# Heavy-chain and light-chain substitutions in an antibody against a cyanobacterial HMA domain

The surface covered by the antibody runs from one face of a helix, across a short loop, to the neighboring β-strands, and it mixes polar, charged and hydrophobic side chains. The target is an HMA domain-containing protein from unclassified Cyanobacteriota, possibly just one domain of it, and the binder is an Fv.

Target sequence: MQTSQLPVSGMRCSGCESRLSQVLTQLEGVFRVEADHQSGQVRIVFDETRASPATIRTAIAQAGYEVAA

Starting Fv: VH: QVQLVESGGGLVQPGGSLRLSCAASGFTFNTYIMSWVRQAPGKGLEWVSAIIFYSGRTYYADSVKGRFTISRDNSKNTLYLQMNSLRAEDTAVYYCAREGKGWEWWGALDVWGQGTLVTVSS VL: QSALTQPASVSGSPGQSITISCTGTSSDAELSDFVSWYQQHPGKAPKLMIYGVSKRASGVSNRFSGSKSGNTASLTISGLQAGDEADYYCSSEGDNPLIIVFGTGTKVEIK

The two are predicted to dock like this:
Amino acid sequence: MQTSQLPVSGMRCSGCESRLSQVLTQLEGVFRVEADHQSGQVRIVFDETRASPATIRTAIAQAGYEVAA
Amino acid sequence: QVQLVESGGGLVQPGGSLRLSCAASGFTFNTYIMSWVRQAPGKGLEWVSAIIFYSGRTYYADSVKGRFTISRDNSKNTLYLQMNSLRAEDTAVYYCAREGKGWEWWGALDVWGQGTLVTVSS
Amino acid sequence: QSALTQPASVSGSPGQSITISCTGTSSDAELSDFVSWYQQHPGKAPKLMIYGVSKRASGVSNRFSGSKSGNTASLTISGLQAGDEADYYCSSEGDNPLIIVFGTGTKVEIK
Repeated sequence: MQTSQLPVSGMRCSGCESRLSQVLTQLEGVFRVEADHQSGQVRIVFDETRASPATIRTAIAQAGYEVAA
Repeated sequence: QVQLVESGGGLVQPGGSLRLSCAASGFTFNTYIMSWVRQAPGKGLEWVSAIIFYSGRTYYADSVKGRFTISRDNSKNTLYLQMNSLRAEDTAVYYCAREGKGWEWWGALDVWGQGTLVTVSS
Repeated sequence: QSALTQPASVSGSPGQSITISCTGTSSDAELSDFVSWYQQHPGKAPKLMIYGVSKRASGVSNRFSGSKSGNTASLTISGLQAGDEADYYCSSEGDNPLIIVFGTGTKVEIK
């Protein structure tokens, strides 16, 4: 199990938080997600043998949000 | 008036089963992560289980895996703990607890019920 | 997963400040930024006092403060009062961040 904390822009309300959490937990190996649209932070708990940071970042981008460097 | 009220505790023999209930009121139950925490007489707090609202995923302490099942009924604002194959070491007060919503509240249990006593004894 | 380590008891006189330590189980790792503190009076449910290391829960006196350094978190109670006599528990995420781990508990006694 690993934790990633990512700065993510484009979340504008609690509805965005729920949608992003639901999308990310559908990825194999992603277990828990907390997103906060006010701070722009997303915390992801995942199994690094089944999910990668790159796949997680790609899923965030495909959902229409931007992961900051 | 946020409130959690547990029920269903009692005396049970080893190997028996009980189902605990936790009635929630005063908040939007279906948007919160819910947990069970127990405390053996004269001992400290032990986290037992949690259930996530958006995915329905469940998590358990190693001490209860395979024996306990957490569930929720959002239409009744009720959290449950099905306890099977009970052992003497499961004797405790069982608390229903709500995890606070938001980033800073990760793992913080901001509302607790009064507890319900489960005694496992011959 | 082992409990977080707390002293069994801490005592102080009315008006004094006391500090309760909470030490993680992994000596080489920093303690999580998601530390909470709970107060429990005899026969009562725990009450959340501090979350996120240092943030006070709603309605909690500013006499209660939290901090963290390395593998140890601390709860400080200033202006100690009779009503502060209770058991105190810290909590953090475990090695598996999906679980919550409580500390061993500290009894605060007023002399």

All structures and effects on binding come from computational prediction, not measurement. Numbering is sequential along each chain. Each variant is made from, and compared with, the best design so far, called the current lead.

## CDR-H2 and CDR-H3

Modeling suggests that, upon heavy-chain Y54F and E99D, the binder loses affinity for the target. One substitution removes a hydroxyl and the other shortens an acid. Neither this variant nor the starting design is placed reliably on the target, so contacts offer no explanation. The starting design remains the current lead.

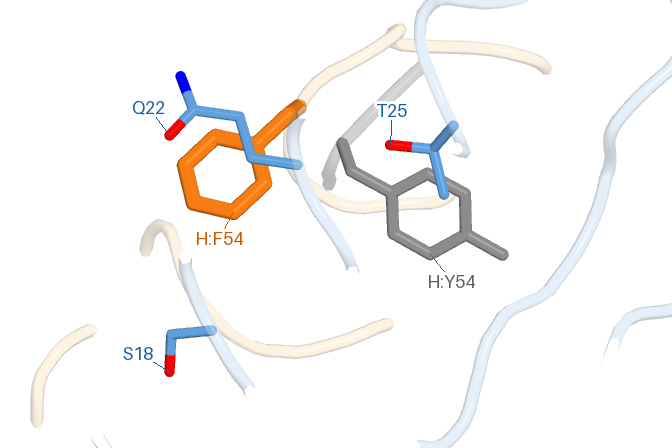
Heavy-chain Y54F near target S18, Q22 and T25, with old side chains gray, new ones orange and target residues blue. Throughout, dashed lines are the polar contacts of just the one model drawn; the text goes by what most predictions agree on, which may be fewer bonds.

For binding to the target, heavy-chain F53Q, Y54H and G102R are predicted to be beneficial together, and all are carried forward. A defined pose emerges. Heavy-chain Q53 lies against target T25 and hydrogen-bonds to S21 and the V33 backbone. Heavy-chain H54 rests along target S18, S21 and Q22, bonding to S21 and the Q22 backbone, while heavy-chain R102 only grazes target E34 and D36. Polar side chains plausibly suit this polar helix face, although no substitution can be credited alone.

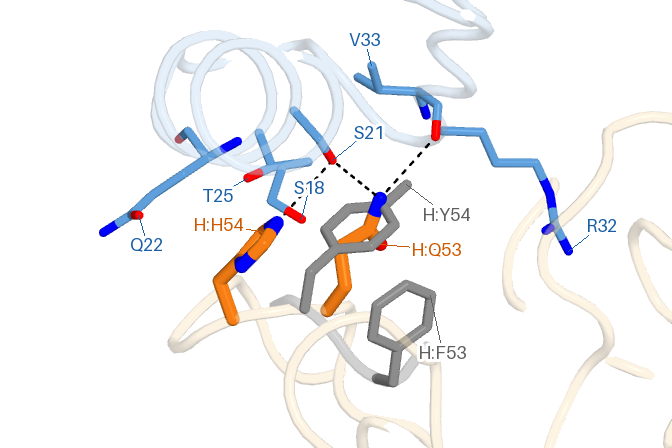
Heavy-chain Y54H and F53Q with target S18, S21, Q22, T25 and V33.

With heavy-chain H54Y, R102G and A108S, the binder is expected to bind much more loosely. The pose becomes uncertain as the histidine on the target helix and the arginine near target E34 and D36 are removed. Heavy-chain A108 has no stable contact to lose, so the reversions are the likelier causes. The current lead stands.

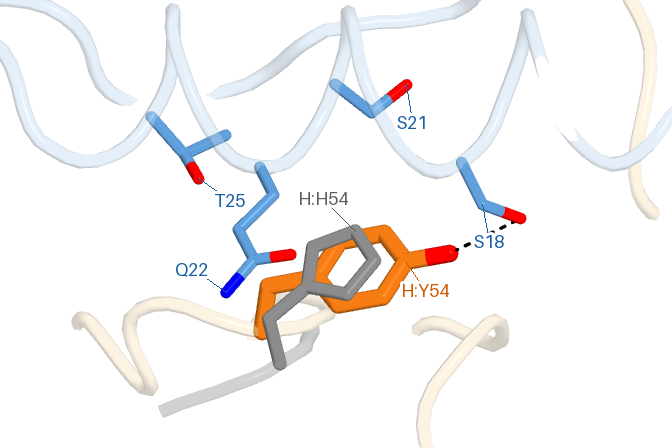
Heavy-chain H54Y beside target S18, S21, Q22 and T25.

## CDR-H3 and the charged strands

Heavy-chain E99A with R102G is computed to hurt binding greatly and is discarded. In the current lead, heavy-chain E99 forms a salt bridge with target R32, which alanine cannot make. Glycine also removes the positive charge near target E34 and D36. Either loss could explain why no reliable pose remains.

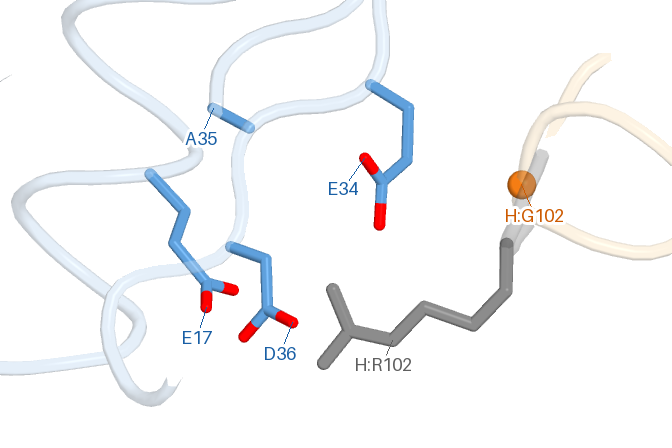
Heavy-chain R102G near target E34 and D36, with the designs superimposed.

The heavy-chain K101I and R102E variant is dropped, with far weaker predicted binding and no settled pose. Heavy-chain K101 just brushes target E34, and heavy-chain R102 brushes E34 and D36. Charge acts beyond direct contact, however, so replacing these basic residues with a hydrophobe and an acid may turn attraction into repulsion.

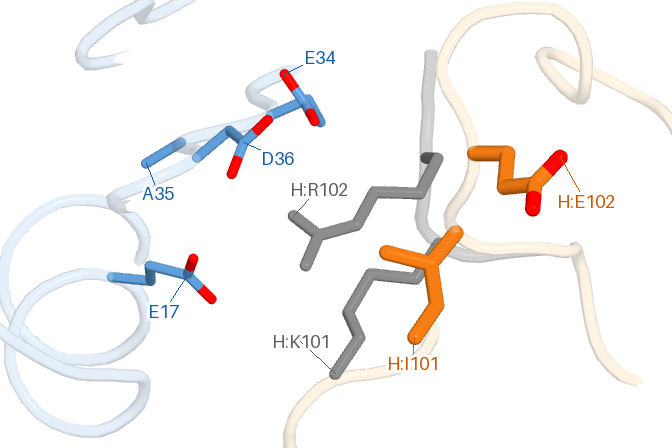
Heavy-chain R102E and K101I near target E34 and D36, with the designs superimposed.

Modeling suggests that heavy-chain Y59W with W103L raises affinity, and this variant becomes the current lead. Heavy-chain position 59 moves from target F31 to R32, and position 103 from target E34 and R43 to D36, Q41 and R43. Elsewhere, heavy-chain I33 reaches target R32, heavy-chain R57 reaches F31, and heavy-chain H54 bonds to T25, while heavy-chain Q53 loses its earlier contacts. The gain may reflect this broader reseating.

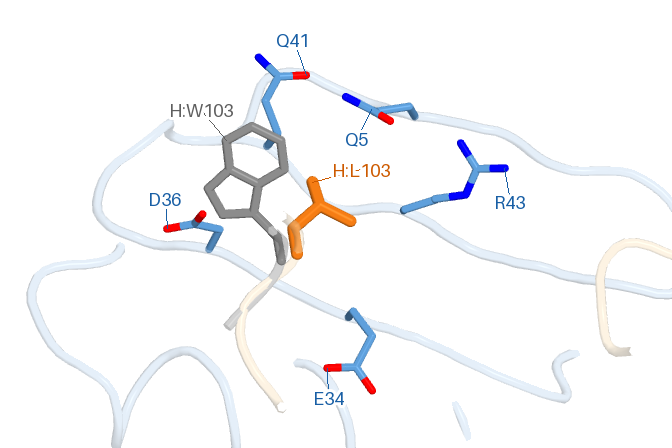
Heavy-chain W103L with target E34, D36, Q41 and R43, with the designs superimposed.

The heavy-chain reversion L103W alone is predicted to be strongly detrimental and is not kept. Tryptophan still touches target Q41 and R43 but trades D36 for Q5. The smaller leucine appears to fit this stretch of the sheet better in the present design.

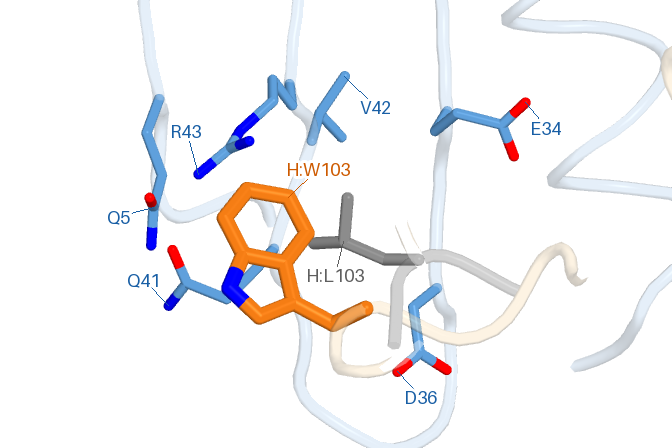
Heavy-chain L103W among target Q5, D36, Q41 and R43.

With heavy-chain I33Y and E99K, the binder is expected to hold the target far more loosely, and the current lead is retained. Both original residues engage target R32, the isoleucine by packing and the glutamate by a salt bridge. Tyrosine may crowd the arginine and lysine may repel it, but the pose is too uncertain to distinguish these effects.

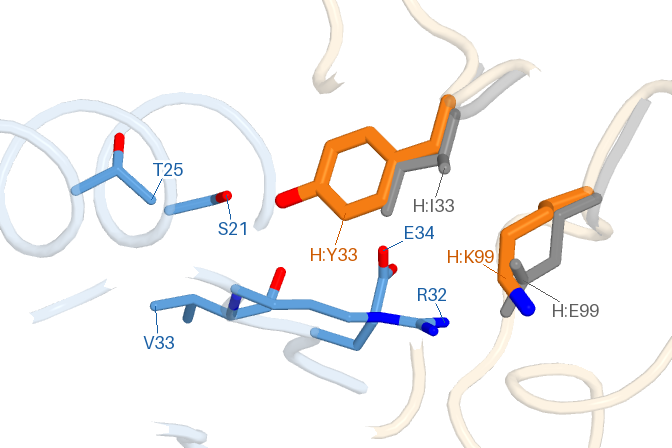
Heavy-chain I33Y and E99K near target R32, V33 and E34, with the designs superimposed.

## The loop after the helix and the adjoining sheet

Heavy-chain R57Y with light-chain E93D is computed to hurt binding severely, leaves no dependable pose and is set aside. Heavy-chain R57 hydrogen-bonds to the backbone of target T25, L27 and V30 and lies against F31. Arginine suits exposed carbonyls at a helix end, and tyrosine is unlikely to reproduce that network. Shortening light-chain E93 could also break its salt bridge with target R43.

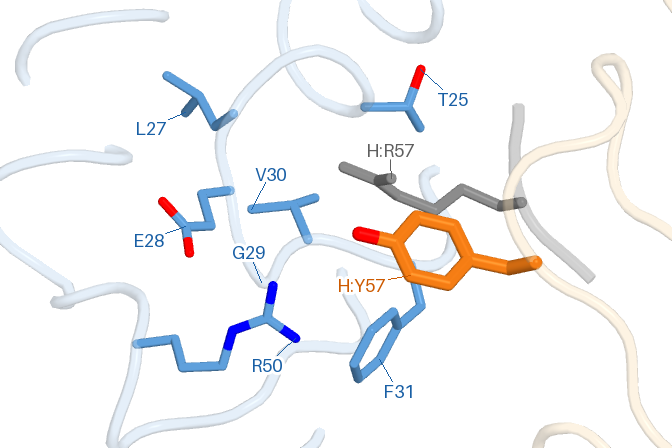
Heavy-chain R57Y beside target T25, L27, V30 and F31.

The variant combining heavy-chain L103W and light-chain E93D is dropped, since its predicted binding is far poorer and its placement uncertain. It disturbs both the leucine on target D36, Q41 and R43 and the light-chain salt bridge to R43. Because heavy-chain L103W is already costly alone, this says little about the aspartate.

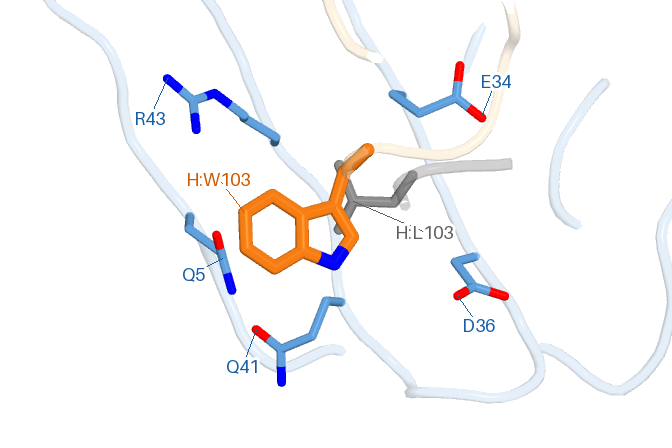
Heavy-chain L103W with target D36, Q41 and R43.

## The helix and the strand edge

Modeling suggests that, upon heavy-chain I52Q, the binder gains affinity, and the substitution is carried forward. Isoleucine only rests against target T25. Glutamine keeps that contact and adds hydrogen bonds to target S21 and the V33 backbone, a likely source of the gain. Heavy-chain I33 now touches target E34, heavy-chain Q53 bonds to it, and heavy-chain R102 forms a salt bridge with target D36. Lost are the heavy-chain H54 bond to target T25 and the light-chain E93 salt bridge.

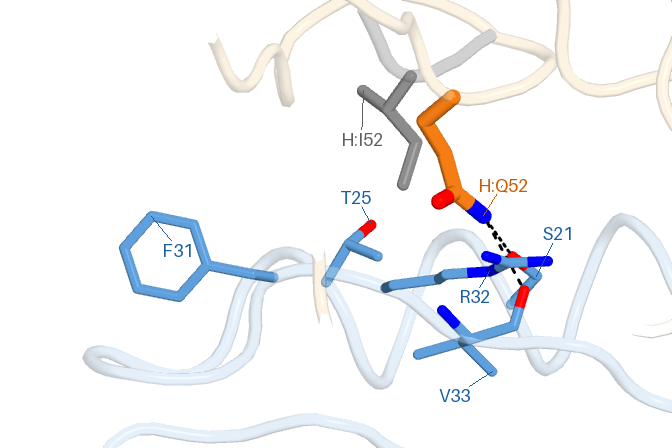
Heavy-chain I52Q with target S21, T25 and V33.

In this new background, heavy-chain L103W is predicted to be highly detrimental and is again left out. The leucine contacts target E34, D36, Q41 and R43, and its backbone hydrogen-bonds to D36 and R43. Tryptophan yields no trustworthy pose, perhaps because its bulk unsettles this arrangement.

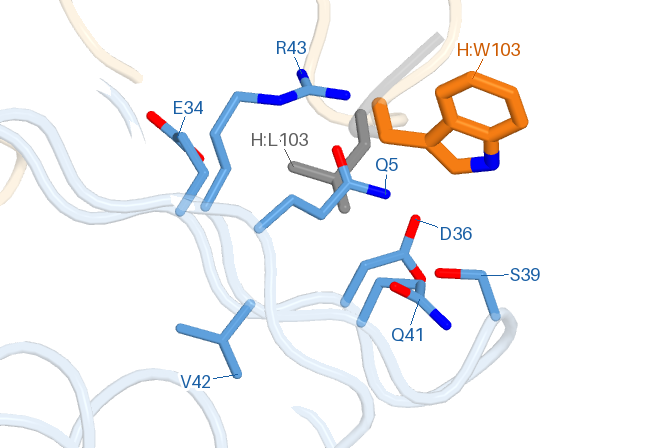
Heavy-chain L103W near target E34, D36, Q41 and R43, with the designs superimposed.

With heavy-chain F29I and Q52N, the binder is expected to bind more tightly, giving a new current lead. Heavy-chain position 29 has no persistent target contact before or after. The shorter amide at position 52 stays on target T25 but bonds to the F31 backbone in place of S21 and V33. Heavy-chain H54 takes up target S21, and heavy-chain L103 pairs its backbone with that of target A35. Contacts lapse between heavy-chain I33, R57 and W59 and target E34, T25 and R32, respectively.

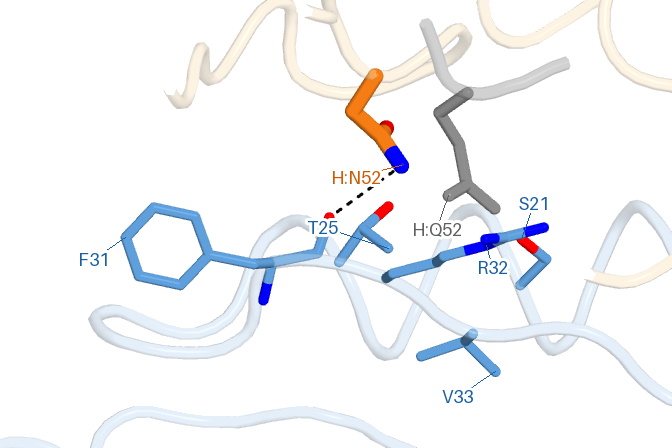
Heavy-chain Q52N with target S21, T25, F31 and V33.

Heavy-chain N52Q with L103W is computed to neither help nor hurt binding appreciably, so the current lead stays. Glutamine keeps target T25 and reaches the backbone of V30 as well as F31. Tryptophan retains target E34 and R43 but gives up A35, D36 and Q41. This variant differs from the preceding heavy-chain L103W variant only by heavy-chain F29I, yet fares far better in the model. The isoleucine therefore seems to help indirectly, perhaps by adjusting the loops, though the contacts do not show how.

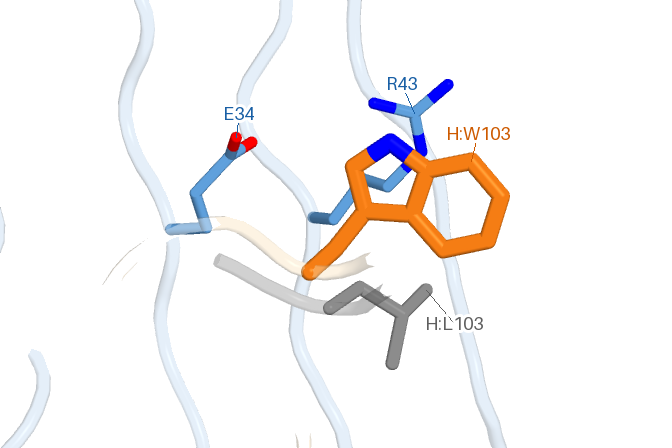
Heavy-chain L103W against target E34 and R43, with the designs superimposed.

## The light-chain contacts and the sheet face

The variant with heavy-chain S55A and light-chain F34K and P97G is dropped, as predicted binding falls sharply and the pose loses definition. Heavy-chain S55 touches target T25, light-chain F34 lies against target R43, and light-chain P97 covers target M1 and V45. Lysine may repel R43, while glycine removes a nonpolar contact and may loosen CDR-L3. Their separate costs are unknown.

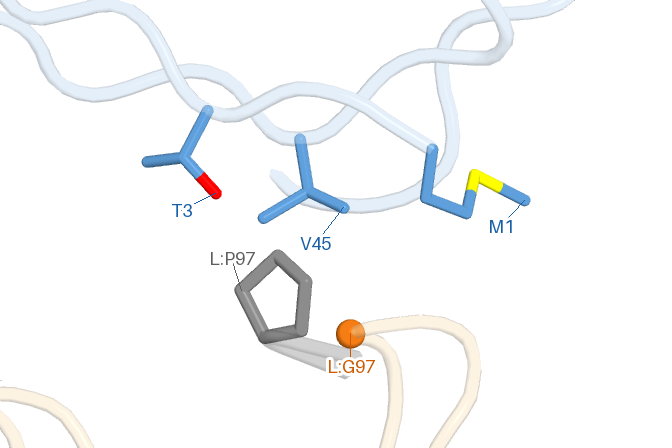
Light-chain P97G near target M1 and V45.

Modeling suggests that heavy-chain N52Q, E99D and L103W together increase affinity, and all are adopted. The glutamine again bonds to the target V30 and F31 backbone. The tryptophan contacts target E34 and R43, now with a hydrogen bond from its backbone to E34. Since heavy-chain N52Q with L103W is neutral in the model, the advantage points to E99D. Both acids form a salt bridge with target R32, so the contacts do not settle why, although the shorter one may allow a better fit.

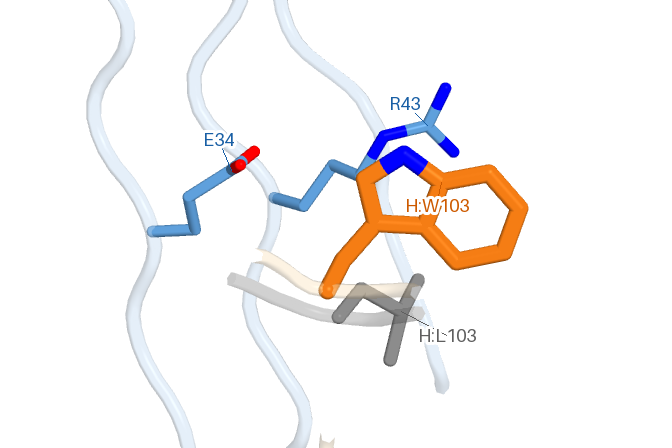
Heavy-chain L103W beside target E34 and R43, with the designs superimposed.

## The complete interface

This last variant is the best overall, with a confident modeled interface and far better predicted binding than the start. It carries heavy-chain F29I, I52Q, F53Q, Y54H, Y59W, E99D and G102R, with the light chain unchanged.

Final Fv: VH: QVQLVESGGGLVQPGGSLRLSCAASGFTINTYIMSWVRQAPGKGLEWVSAIQQHSGRTWYADSVKGRFTISRDNSKNTLYLQMNSLRAEDTAVYYCARDGKRWEWWGALDVWGQGTLVTVSS VL: QSALTQPASVSGSPGQSITISCTGTSSDAELSDFVSWYQQHPGKAPKLMIYGVSKRASGVSNRFSGSKSGNTASLTISGLQAGDEADYYCSSEGDNPLIIVFGTGTKVEIK

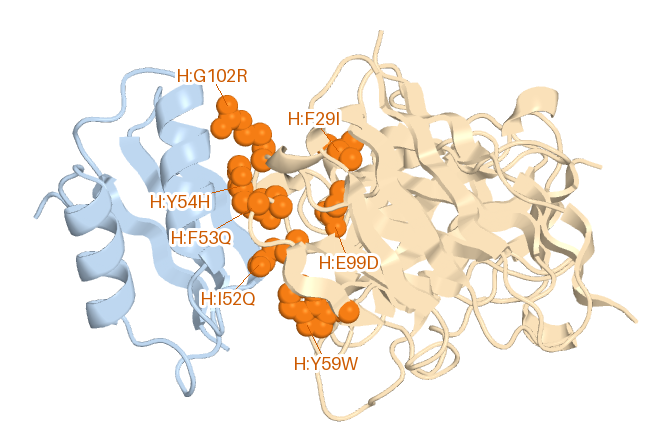
The final complex, with the target pale blue, the binder pale orange and side chains that differ from the start as orange spheres.

Along the target helix and following loop, the predictions favor hydrogen-bonding side chains. These are an amide at heavy-chain 52 for the V30 and F31 backbone, glutamine and histidine at 53 and 54 for S18, S21, Q22 and T25, and arginine at 57 for the backbone of T25 to L27.

On the strands, they favor complementary charges: an acid at heavy-chain 99 for target R32, with aspartate preferred in the final background, and arginine at heavy-chain 102 for target E34 and D36. Nonpolar contacts surround these pairs. Heavy-chain I33 meets target R32, heavy-chain W59 and light-chain L98 cover target F31, heavy-chain W106 spans target R32 to E34, R43 and V45, and light-chain P97 covers target M1 and V45.

The predictions disfavor variants that remove or reverse these charges, put tyrosine at heavy-chain 33, 54 or 57, or strip the light-chain contacts, though that evidence comes from combined substitutions. Heavy-chain 103 depends on context: leucine is favored in direct comparisons with heavy-chain F29 present, whereas tryptophan is accommodated alongside heavy-chain I29 and Q52.